# Designing a minibinder against TsaE

The target is TsaE from Eubacteriales, a protein involved in making the tRNA modification threonylcarbamoyladenosine.

Target sequence: MEFNVCSINETTNLGIEIGKLLNSGDIICLTGDLGTGKTHITKGIALGLDIKDDITSPTFTIVNEYDEGRLKLNHFDVYRVNDPDEIYAIGFDDYIFSDSVSIIEWANYIEDILPDDFLHINIEKNLEKGDNYRKITLTPYGKRYDYIKELKI

Starting binder, 90 residues: SRRTLLAVSQKFAKRGITVRFYLRDDDGRPRDIEVTFPLAEDASPARRRLAEQRAEEVAEEMTRLGEVLDYDELAAKIREANRRALEEFR

Structure prediction before any mutation:
Amino acid sequence: MEFNVCSINETTNLGIEIGKLLNSGDIICLTGDLGTGKTHITKGIALGLDIKDDITSPTFTIVNEYDEGRLKLNHFDVYRVNDPDEIYAIGFDDYIFSDSVSIIEWANYIEDILPDDFLHINIEKNLEKGDNYRKITLTPYGKRYDYIKELKI
Amino acid sequence: SRRTLLAVSQKFAKRGITVRFYLRDDDGRPRDIEVTFPLAEDASPARRRLAEQRAEEVAEEMTRLGEVLDYDELAAKIREANRRALEEFR
């Protein structure tokens, strides 16, 4: 599924509608270059989960856990991970196979340890279409994520 | 060389904010040390934002120190940060 959005607000609103559809234990793999709006869509998803805390990109942490929403949220950023021991130390499998929703920014960096089933969100710029234009592609891997096809914007 | 600070995680819960540091001691054993910023369930939004700011500052500081300090030195810094957090947010 592809979505063309032309503003930060539209990116956030797409995130909100995704967040409303998520189920316990869902895994979201989020990819896109720096400055594409991964944080904006993550904030939207958190709003759709009714999470009260401000969502920021994990700068000095691998994972930020948010305990108060319709579902719990684990927000990973693996951009700075250089050593698998960092991932093993935090017990990555314990997070991914929990009842929490997990959003993994830069998931392509850890592709070999991801489960087979997840919702993939890719964000791309196209400067010819404007500075705020984004092409956002949603790809469900596994039947549990087929509910995303009912998304209405 | 062998790294003392392996990873950092953070948890935003109703009763407070916890920063967990994943370390390796001098014998190579894993050690986890927490800094906790307690919050009453009815804490004001401003109080909660302050705790969030302090937690981020501690995560940043310990990450920087973890590049240069050994286990005993880093663990002592983390434990002191916890004592200060408990005193400020008690």
């Amino acid at each position: 599924m592809e979505f063309n959005v032309c503003s930060i607000n539209e990116t956030t609103n797409l995130g909100i509608e995704i967040g409303k559809l998520l189920n316990s234990g869902d895994i979201i793999c989020l990819t896109g270059d720096l400055g594409t709006g991964k944080t904006h869509i993550t904030k939207g998803i958190a709003l759709g989960l009714d999470i009260k805390d401000d969502i920021t990109s994990p700068t000095f942490t691998i994972v930020n856990e948010y305990d108060e929403g319709r579902l719990k949220l684990n927000h990973f950023d693996v951009y700075r991970v250089n050593d698998p021991d960092e991932i093993y130390a935090i017990g990555f499998d314990d997070y991914i196979f929990s009842d929490s929703v997990s959003i993994i920014e830069w998931a392509n960096y850890i592709e070999d340890i991801l489960p087979d089933d997840f919702l993939h969100i890719n964000i791309e710029k196209n400067l010819e279409k404007g500075d705020n234009y984004r092409k956002i592609t949603l790809t469900p891997y596994g039947k549990r994520y087929d509910y995303i096809k009912e998304l209405k914007i | 060389s062998r790294r003392t600070l392996l990873a950092v995680s953070q948890k935003f819960a109703k009763r407070g904010i916890t920063v967990r540091f994943y370390l390796r001691d001098d014998d190579g054993r894993p050690r986890d040390i927490e800094v906790t910023f307690p919050l009453a369930e009815d804490a004001s939004p401003a109080r909660r934002r302050l705790a969030e700011q302090r937690a981020e500052e501690v995560a940043e500081e310990m990450t920087r120190l973890g590049e240069v300090l050994d286990y005993d030195e880093l663990a002592a810094k983390i434990r002191e940060a916890n004592r200060r957090a408990l005193e400020e947010f008690r």

The site centers on a target strand, Val63 to Tyr66. Around it lie loops bearing Asp53, Phe60, Thr61, Asp67 and Glu68, and a helical patch bearing Asp85, Glu86, Ala89 and Ile90. The binder's first strand pairs with the target strand through backbone hydrogen bonds, its second strand faces the helical patch, and its first helix reaches Phe60.

All structures and binding effects here are computed predictions, with no laboratory measurement behind them. Each mutant is built on the incumbent, the best design so far, and compared with it. Substitutions are always in the binder.

## The strands and the helix

Serine 9 to proline, glutamate 56 to arginine and glutamate 60 to glycine: predicted binding is sharply down against the incumbent. No reliable pose emerges. Proline lacks a backbone NH and may distort the pairing strand, while glycine removes the side chain that rested on target Phe60.

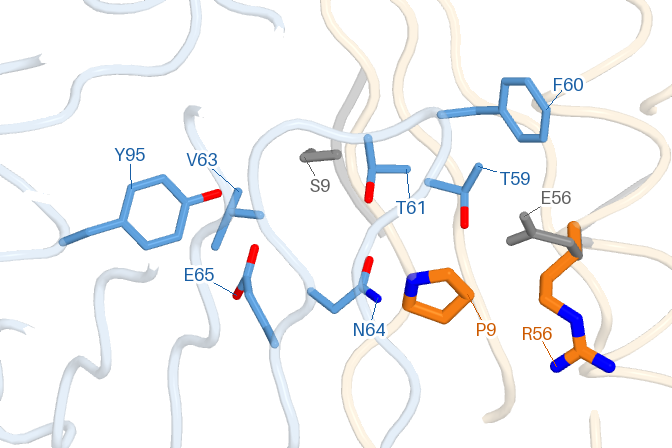
Serine 9 to proline and glutamate 56 to arginine, overlaid on the earlier pose near target Phe60 and Val63, with old side chains gray, new ones orange and target residues blue. Throughout, dashed lines are the polar contacts of just the one model drawn; a bond that most other predictions lack is treated as absent in the text.

With leucine 6 to tyrosine, tyrosine 22 to histidine and glutamate 60 to alanine, the binder is predicted to bind more loosely. Tyr6 and Ala60 keep their predecessors' partners, but the smaller His22 holds only target Ile90, losing Ala89. Binder Arg24 also loses its salt bridge to target Asp85, so a weaker hold on the helical patch is a plausible cause.

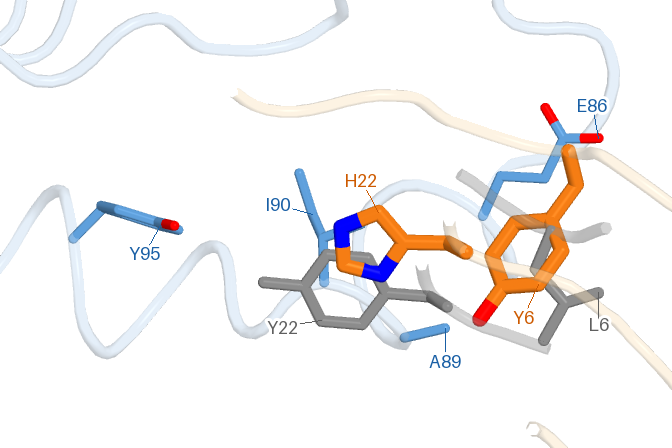
Tyrosine 22 to histidine and leucine 6 to tyrosine, by target Ala89 and Ile90.

Given lysine 14 to glutamate and glutamate 60 to aspartate, the binder is expected to bind worse. Lys14 lay against target Glu68, which Glu14 scarcely reaches, perhaps because like charges repel. The shorter Asp60 trades packing on target Phe60 for a hydrogen bond to Thr59.

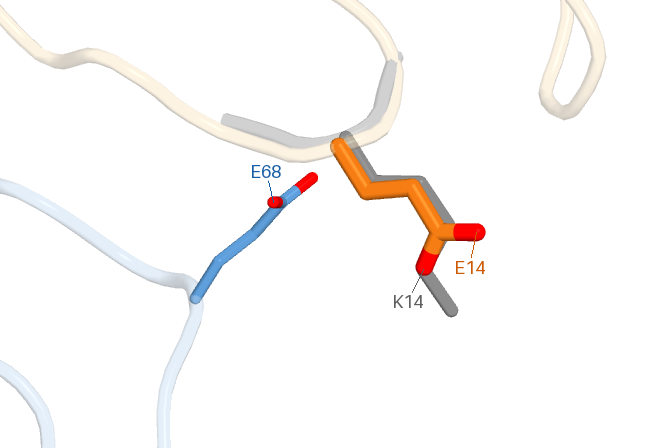
Lysine 14 to glutamate, beside target Glu68.

## Around the acidic end of the target strand

Serine 9 to glutamine and lysine 11 to asparagine: computed binding falls steeply. Gln9 gains packing on target Val63 and a hydrogen bond to Glu65, and Asn11 hydrogen-bonds to Glu65 and Asp67. However, Lys11's charge and its packing on Asp67 are gone, and binder Ala7 leaves target Ile62. New hydrogen bonds may barely repay the cost of displacing water, though the contacts hardly explain so large a drop.

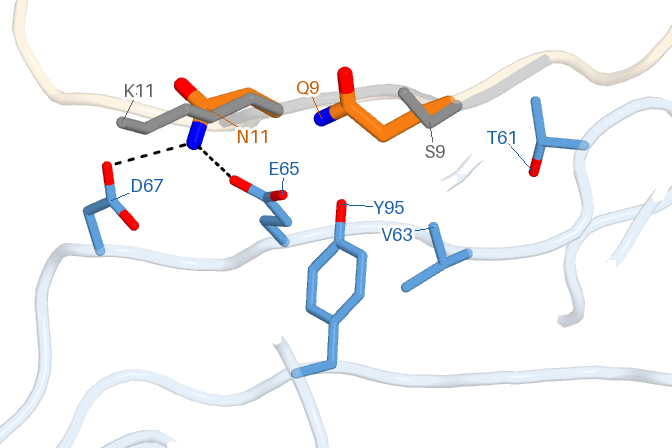
Serine 9 to glutamine and lysine 11 to asparagine, near target Val63, Glu65 and Asp67.

With lysine 11 to isoleucine and tyrosine 22 to histidine, the model has the binder holding more loosely. This time His22 keeps both target Ala89 and Ile90 and hydrogen-bonds to the Ala89 backbone. Ile11 touches target Glu65 but loses Asp67, suggesting that a purely nonpolar side chain suits this acidic pair poorly.

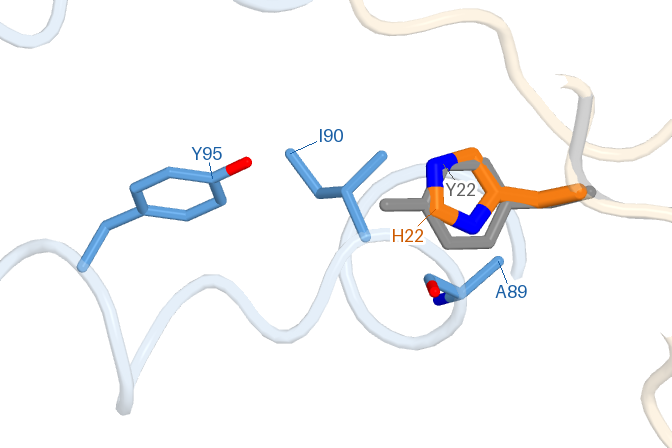
Tyrosine 22 to histidine, by target Ala89 and Ile90.

If the binder receives leucine 6 to arginine and lysine 11 to arginine, it is predicted to bind better. Arg6 keeps leucine's packing on target Ala89 and adds a salt bridge to Asp85. Arg11 keeps lysine's packing and forms a salt bridge to target Asp67, although it nears the positive Lys72. Together these gains seem to outweigh the packing lost between binder Arg3 and target Glu86, and between binder Ala7 and target Ile62. This mutant becomes the incumbent.

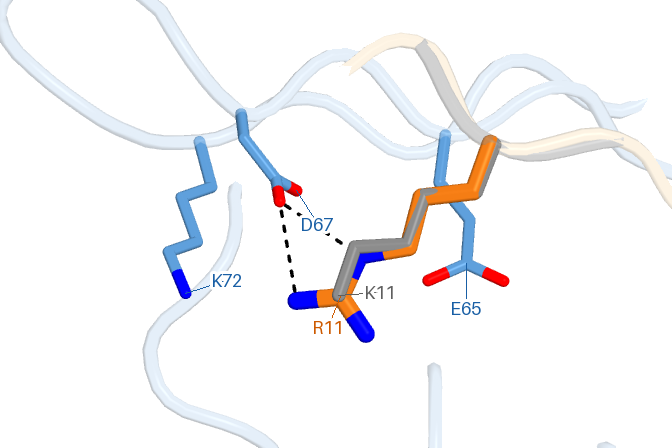
Lysine 11 to arginine, among target Glu65, Asp67 and Lys72.

Arginine 11 to glutamate and alanine 13 to serine: predicted binding is far down. Glu11 pairs with target Lys72, but forfeits the Asp67 salt bridge and sets a negative charge beside both Glu65 and Asp67. Ser13 also loosens alanine's contact with Asp67. Repulsion probably dominates, despite new hydrogen bonds elsewhere.

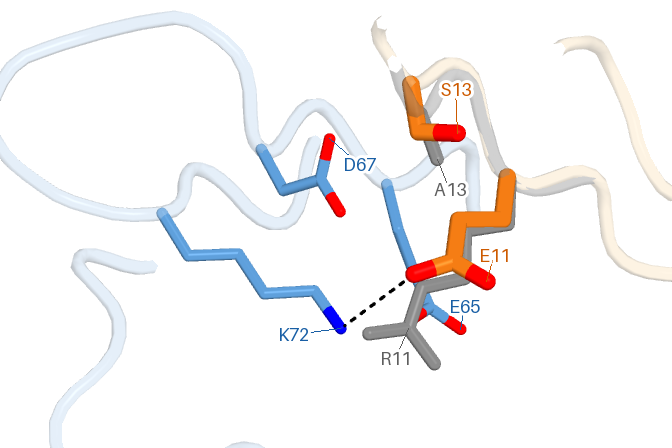
Arginine 11 to glutamate and alanine 13 to serine, near target Glu65, Asp67 and Lys72.

## The paired strand and its flanks

With phenylalanine 12 to leucine, alanine 59 to glycine and glutamate 60 to arginine, looser binding is predicted. Leu12 preserves the backbone pairing and touches target Asp53 and Tyr66, but not Asn64. Binder Arg60 and Thr63 fall away from target Phe60 as binder Val8 and Glu56 move onto it. This rearrangement may be the cost, and glycine could also weaken the helix.

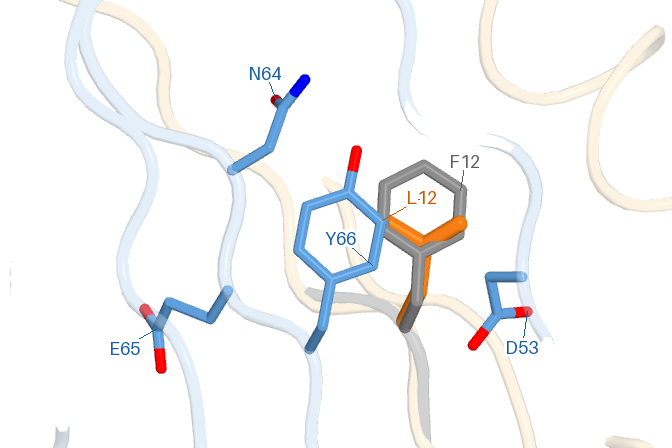
Phenylalanine 12 to leucine, by target Asp53, Asn64 and Tyr66.

Given arginine 11 to glutamate and arginine 24 to glutamate, the binder is expected to bind much worse. The model cannot place it with confidence. The arginines formed salt bridges to target Asp67 and Asp85, so the reversals presumably turn attraction into repulsion at both places.

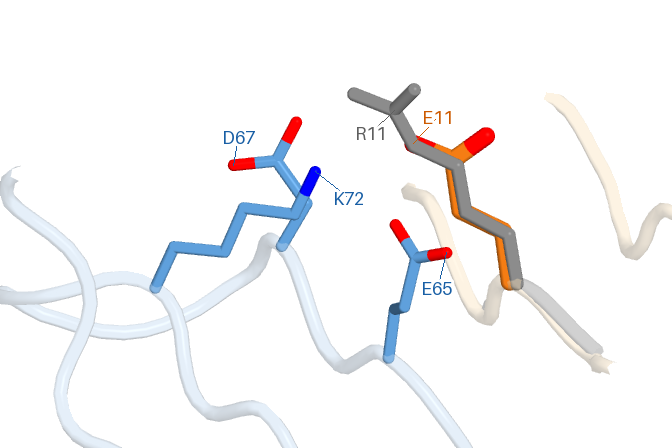
Arginine 11 to glutamate, among target Glu65, Asp67 and Lys72.

Alanine 7 to leucine, tyrosine 22 to glycine and glutamate 52 to phenylalanine: computed binding drops heavily. Without a trustworthy pose, only the old contacts offer clues. Glycine removes the ring that covered target Ala89 and Ile90, leucine may crowd target Glu86, and phenylalanine brings a nonpolar ring toward target Asp53.

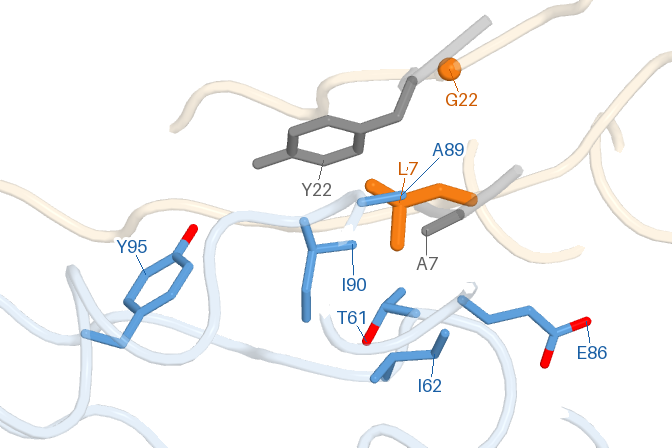
Alanine 7 to leucine and tyrosine 22 to glycine, near target Glu86, Ala89 and Ile90.

With serine 9 to threonine and lysine 14 to alanine, the binder is predicted to bind about as tightly as the incumbent. Thr9 packs on target Val63 and Ile90, where serine made only glancing contacts, and Ala14 still touches target Glu68. Binder Arg3 loses its salt bridge to target Glu86, so gains and losses may cancel. Neither substitution is kept.

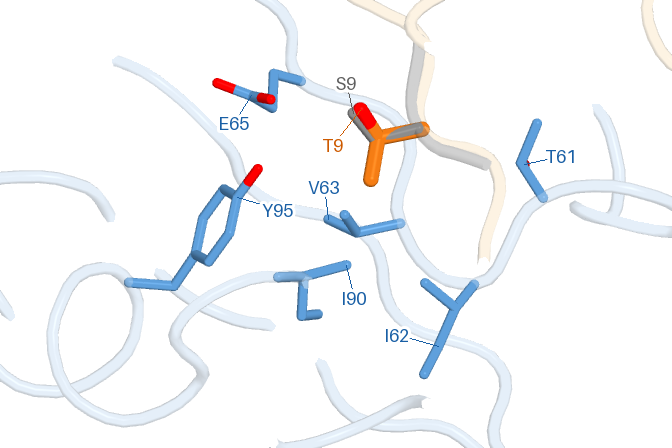
Serine 9 to threonine, by target Val63 and Ile90.

If the binder takes arginine 3 to glutamate, phenylalanine 12 to methionine and alanine 59 to lysine, it is expected to bind far worse. No dependable pose results. Glu3 puts an acid where arginine paired with target Glu86, and Met12 replaces the ring against target Tyr66. Ala59 had only grazed target Phe60, and the three effects cannot be separated.

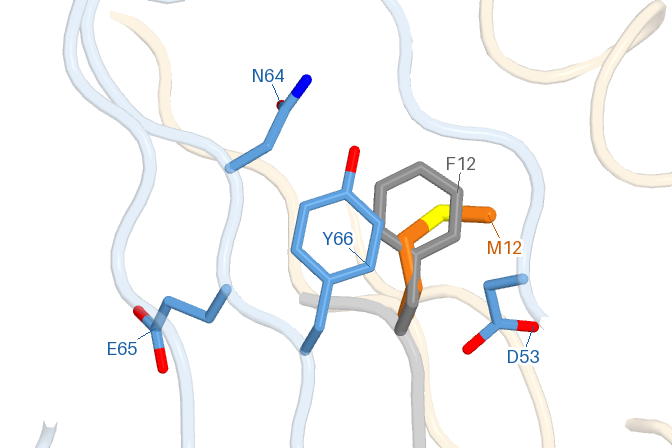
Phenylalanine 12 to methionine, by target Asp53, Asn64 and Tyr66.

Serine 9 to threonine, glutamine 10 to methionine and glutamate 52 to glutamine: predicted binding is up. Thr9 again meets target Val63 and Ile90, while Met10 retains the backbone pairing and adds packing on Thr61. Gln52 removes a negative charge near target Asp53 and hydrogen-bonds to the Asp54 backbone. Binder Glu56 gains a hydrogen bond to target Thr56, though binder Ala13 eases off Asp67. Since Thr9 brought no net gain alongside Ala14, the other two substitutions may matter more, but neither is isolated. All three enter the new incumbent.

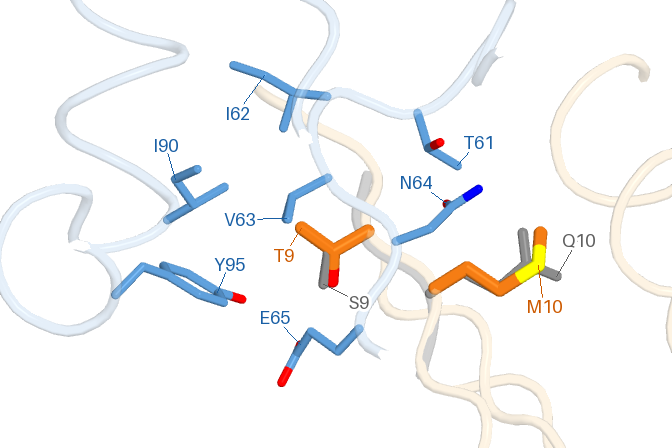
Glutamine 10 to methionine and serine 9 to threonine, near target Thr61, Val63 and Ile90.

With arginine 11 to histidine and tyrosine 22 to leucine, modelled binding is much like the incumbent's. His11 still packs on target Glu65 and Asp67, with a hydrogen bond replacing the salt bridge, so a full positive charge seems optional. Leu22 covers target Ala89 and Ile90, suggesting that nonpolar bulk can replace the ring. The incumbent stays.

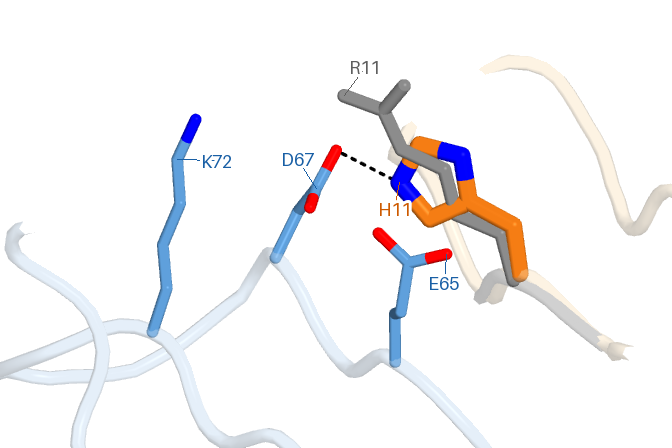
Arginine 11 to histidine, among target Glu65, Asp67 and Lys72.

Given methionine 10 to asparagine and alanine 13 to leucine, the binder is predicted to bind worse. Asn10 keeps the backbone pairing but touches target Asn64 instead of Thr61. Leu13 settles on target Asp67, while binder Arg11 loses its packing and salt bridge there. The bulky leucine may be displacing a better partner.

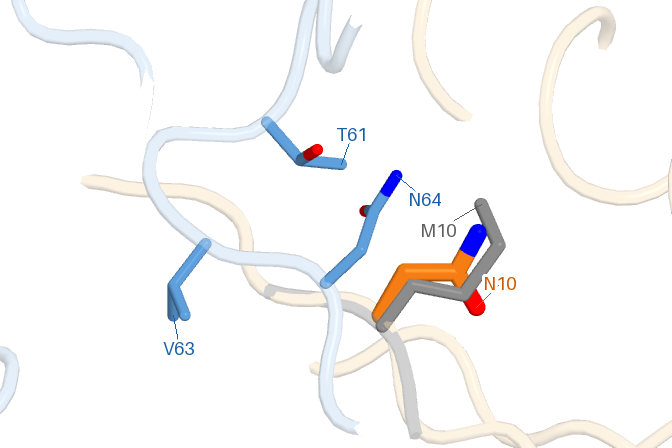
Methionine 10 to asparagine, near target Thr61, Val63 and Asn64.

## Contacts with the target's loops and helical patch

Glutamine 52 to methionine and alanine 59 to glutamate: computed binding is down. Met52 cannot make glutamine's hydrogen bond to the target Asp54 backbone. Binder Glu56 also loses its bond to target Thr56, and binder Phe12 leaves Asp53. Glu59 gains packing on target Phe60 and Thr61, apparently too little to compensate.

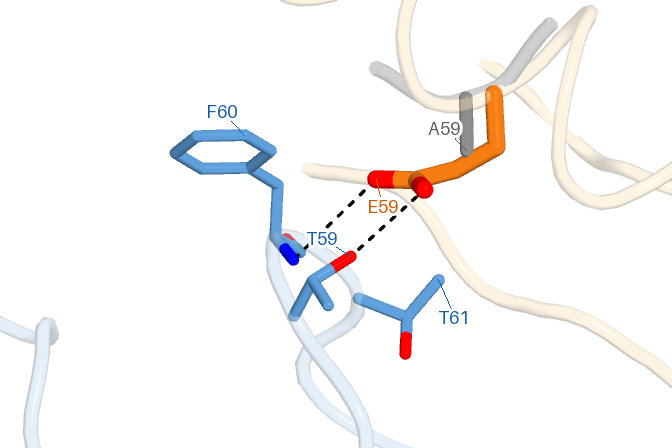
Alanine 59 to glutamate, by target Thr59, Phe60 and Thr61.

With valine 8 to isoleucine and phenylalanine 12 to isoleucine, the predicted grip is about the same. Ile8 reproduces valine's contacts with target Thr61 and Ile62. Ile12 loses target Asn64 but keeps Asp53, Tyr66 and the backbone pairing. Beta-branched residues suit strands, which may explain the tolerance. Neither is carried forward.

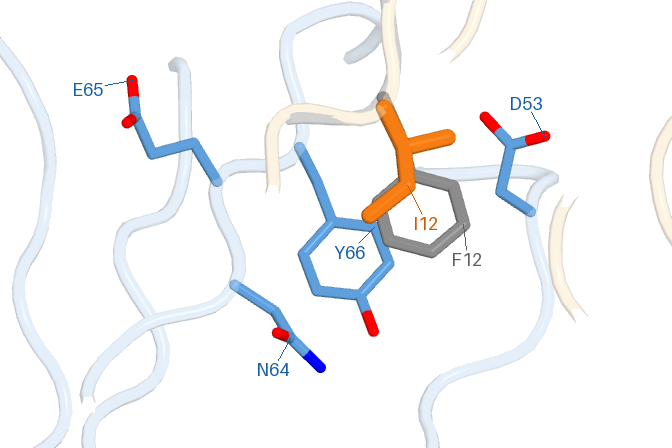
Phenylalanine 12 to isoleucine, by target Asp53, Asn64 and Tyr66.

If the binder is given lysine 14 to histidine and arginine 24 to tyrosine, it is expected to bind much as before. His14 packs on and hydrogen-bonds to target Glu68, and Tyr24 does both with target Asp85 in place of a salt bridge. Neutral hydrogen-bond donors appear adequate here, perhaps helped by binder Arg6 also serving Asp85. The incumbent is retained.

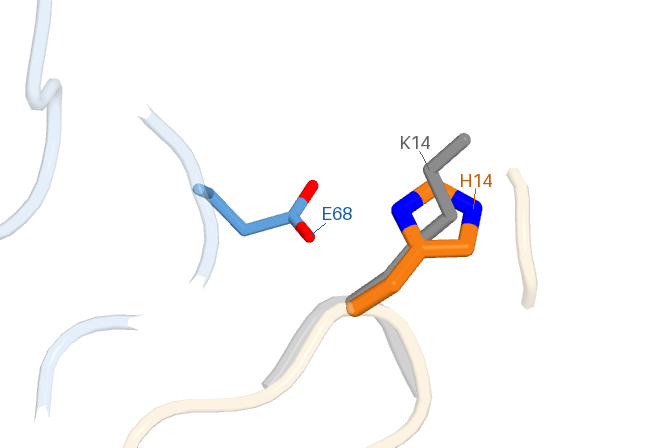
Lysine 14 to histidine, beside target Glu68.

## What the target wants

The best design overall carries Arg6, Thr9, Met10, Arg11 and Gln52. It is predicted to bind far better than the start, with a confidently modelled interface.

Final sequence: SRRTLRAVTMRFAKRGITVRFYLRDDDGRPRDIEVTFPLAEDASPARRRLAQQRAEEVAEEMTRLGEVLDYDELAAKIREANRRALEEFR

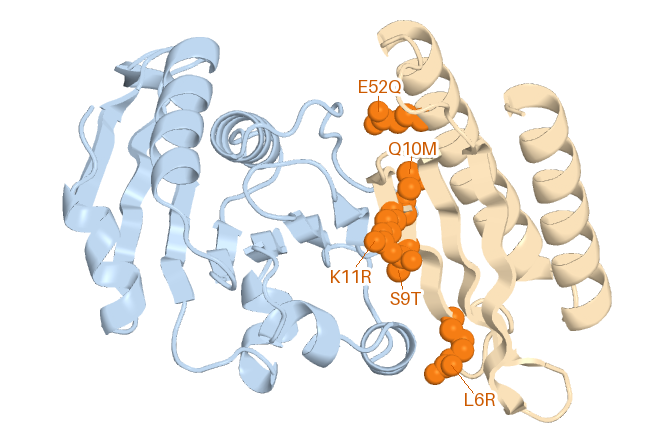
The final complex, with the target pale blue, the binder pale orange and side chains that differ from the start as orange spheres.

The predictions favor an intact first strand, with binder positions 8, 10 and 12 pairing with the target backbone from Ile62 to Asp67. Its side chains supply packing: valine or isoleucine at 8, threonine at 9 against target Val63 and Ile90, methionine at 10 against Thr61, and phenylalanine or isoleucine at 12 against Tyr66. Binder position 22 suits tyrosine or leucine over target Ala89 and Ile90.

Toward the target's acids, the predictions favor positive charges or donors that also pack: arginine at binder position 6 and arginine or tyrosine at 24 for Asp85, and arginine or histidine at 11 for Glu65 and Asp67. On the binder helix, they favor neutral, polar Gln52 near target Asp53 and Asp54, with Glu60 left on target Phe60.

The features to avoid, inferred from combined substitutions, are acids at binder positions 3, 11, 14 and 24, proline in the pairing strand, glycine at 22 or 60, and a bulky residue at 13 that may keep Arg11 from target Asp67.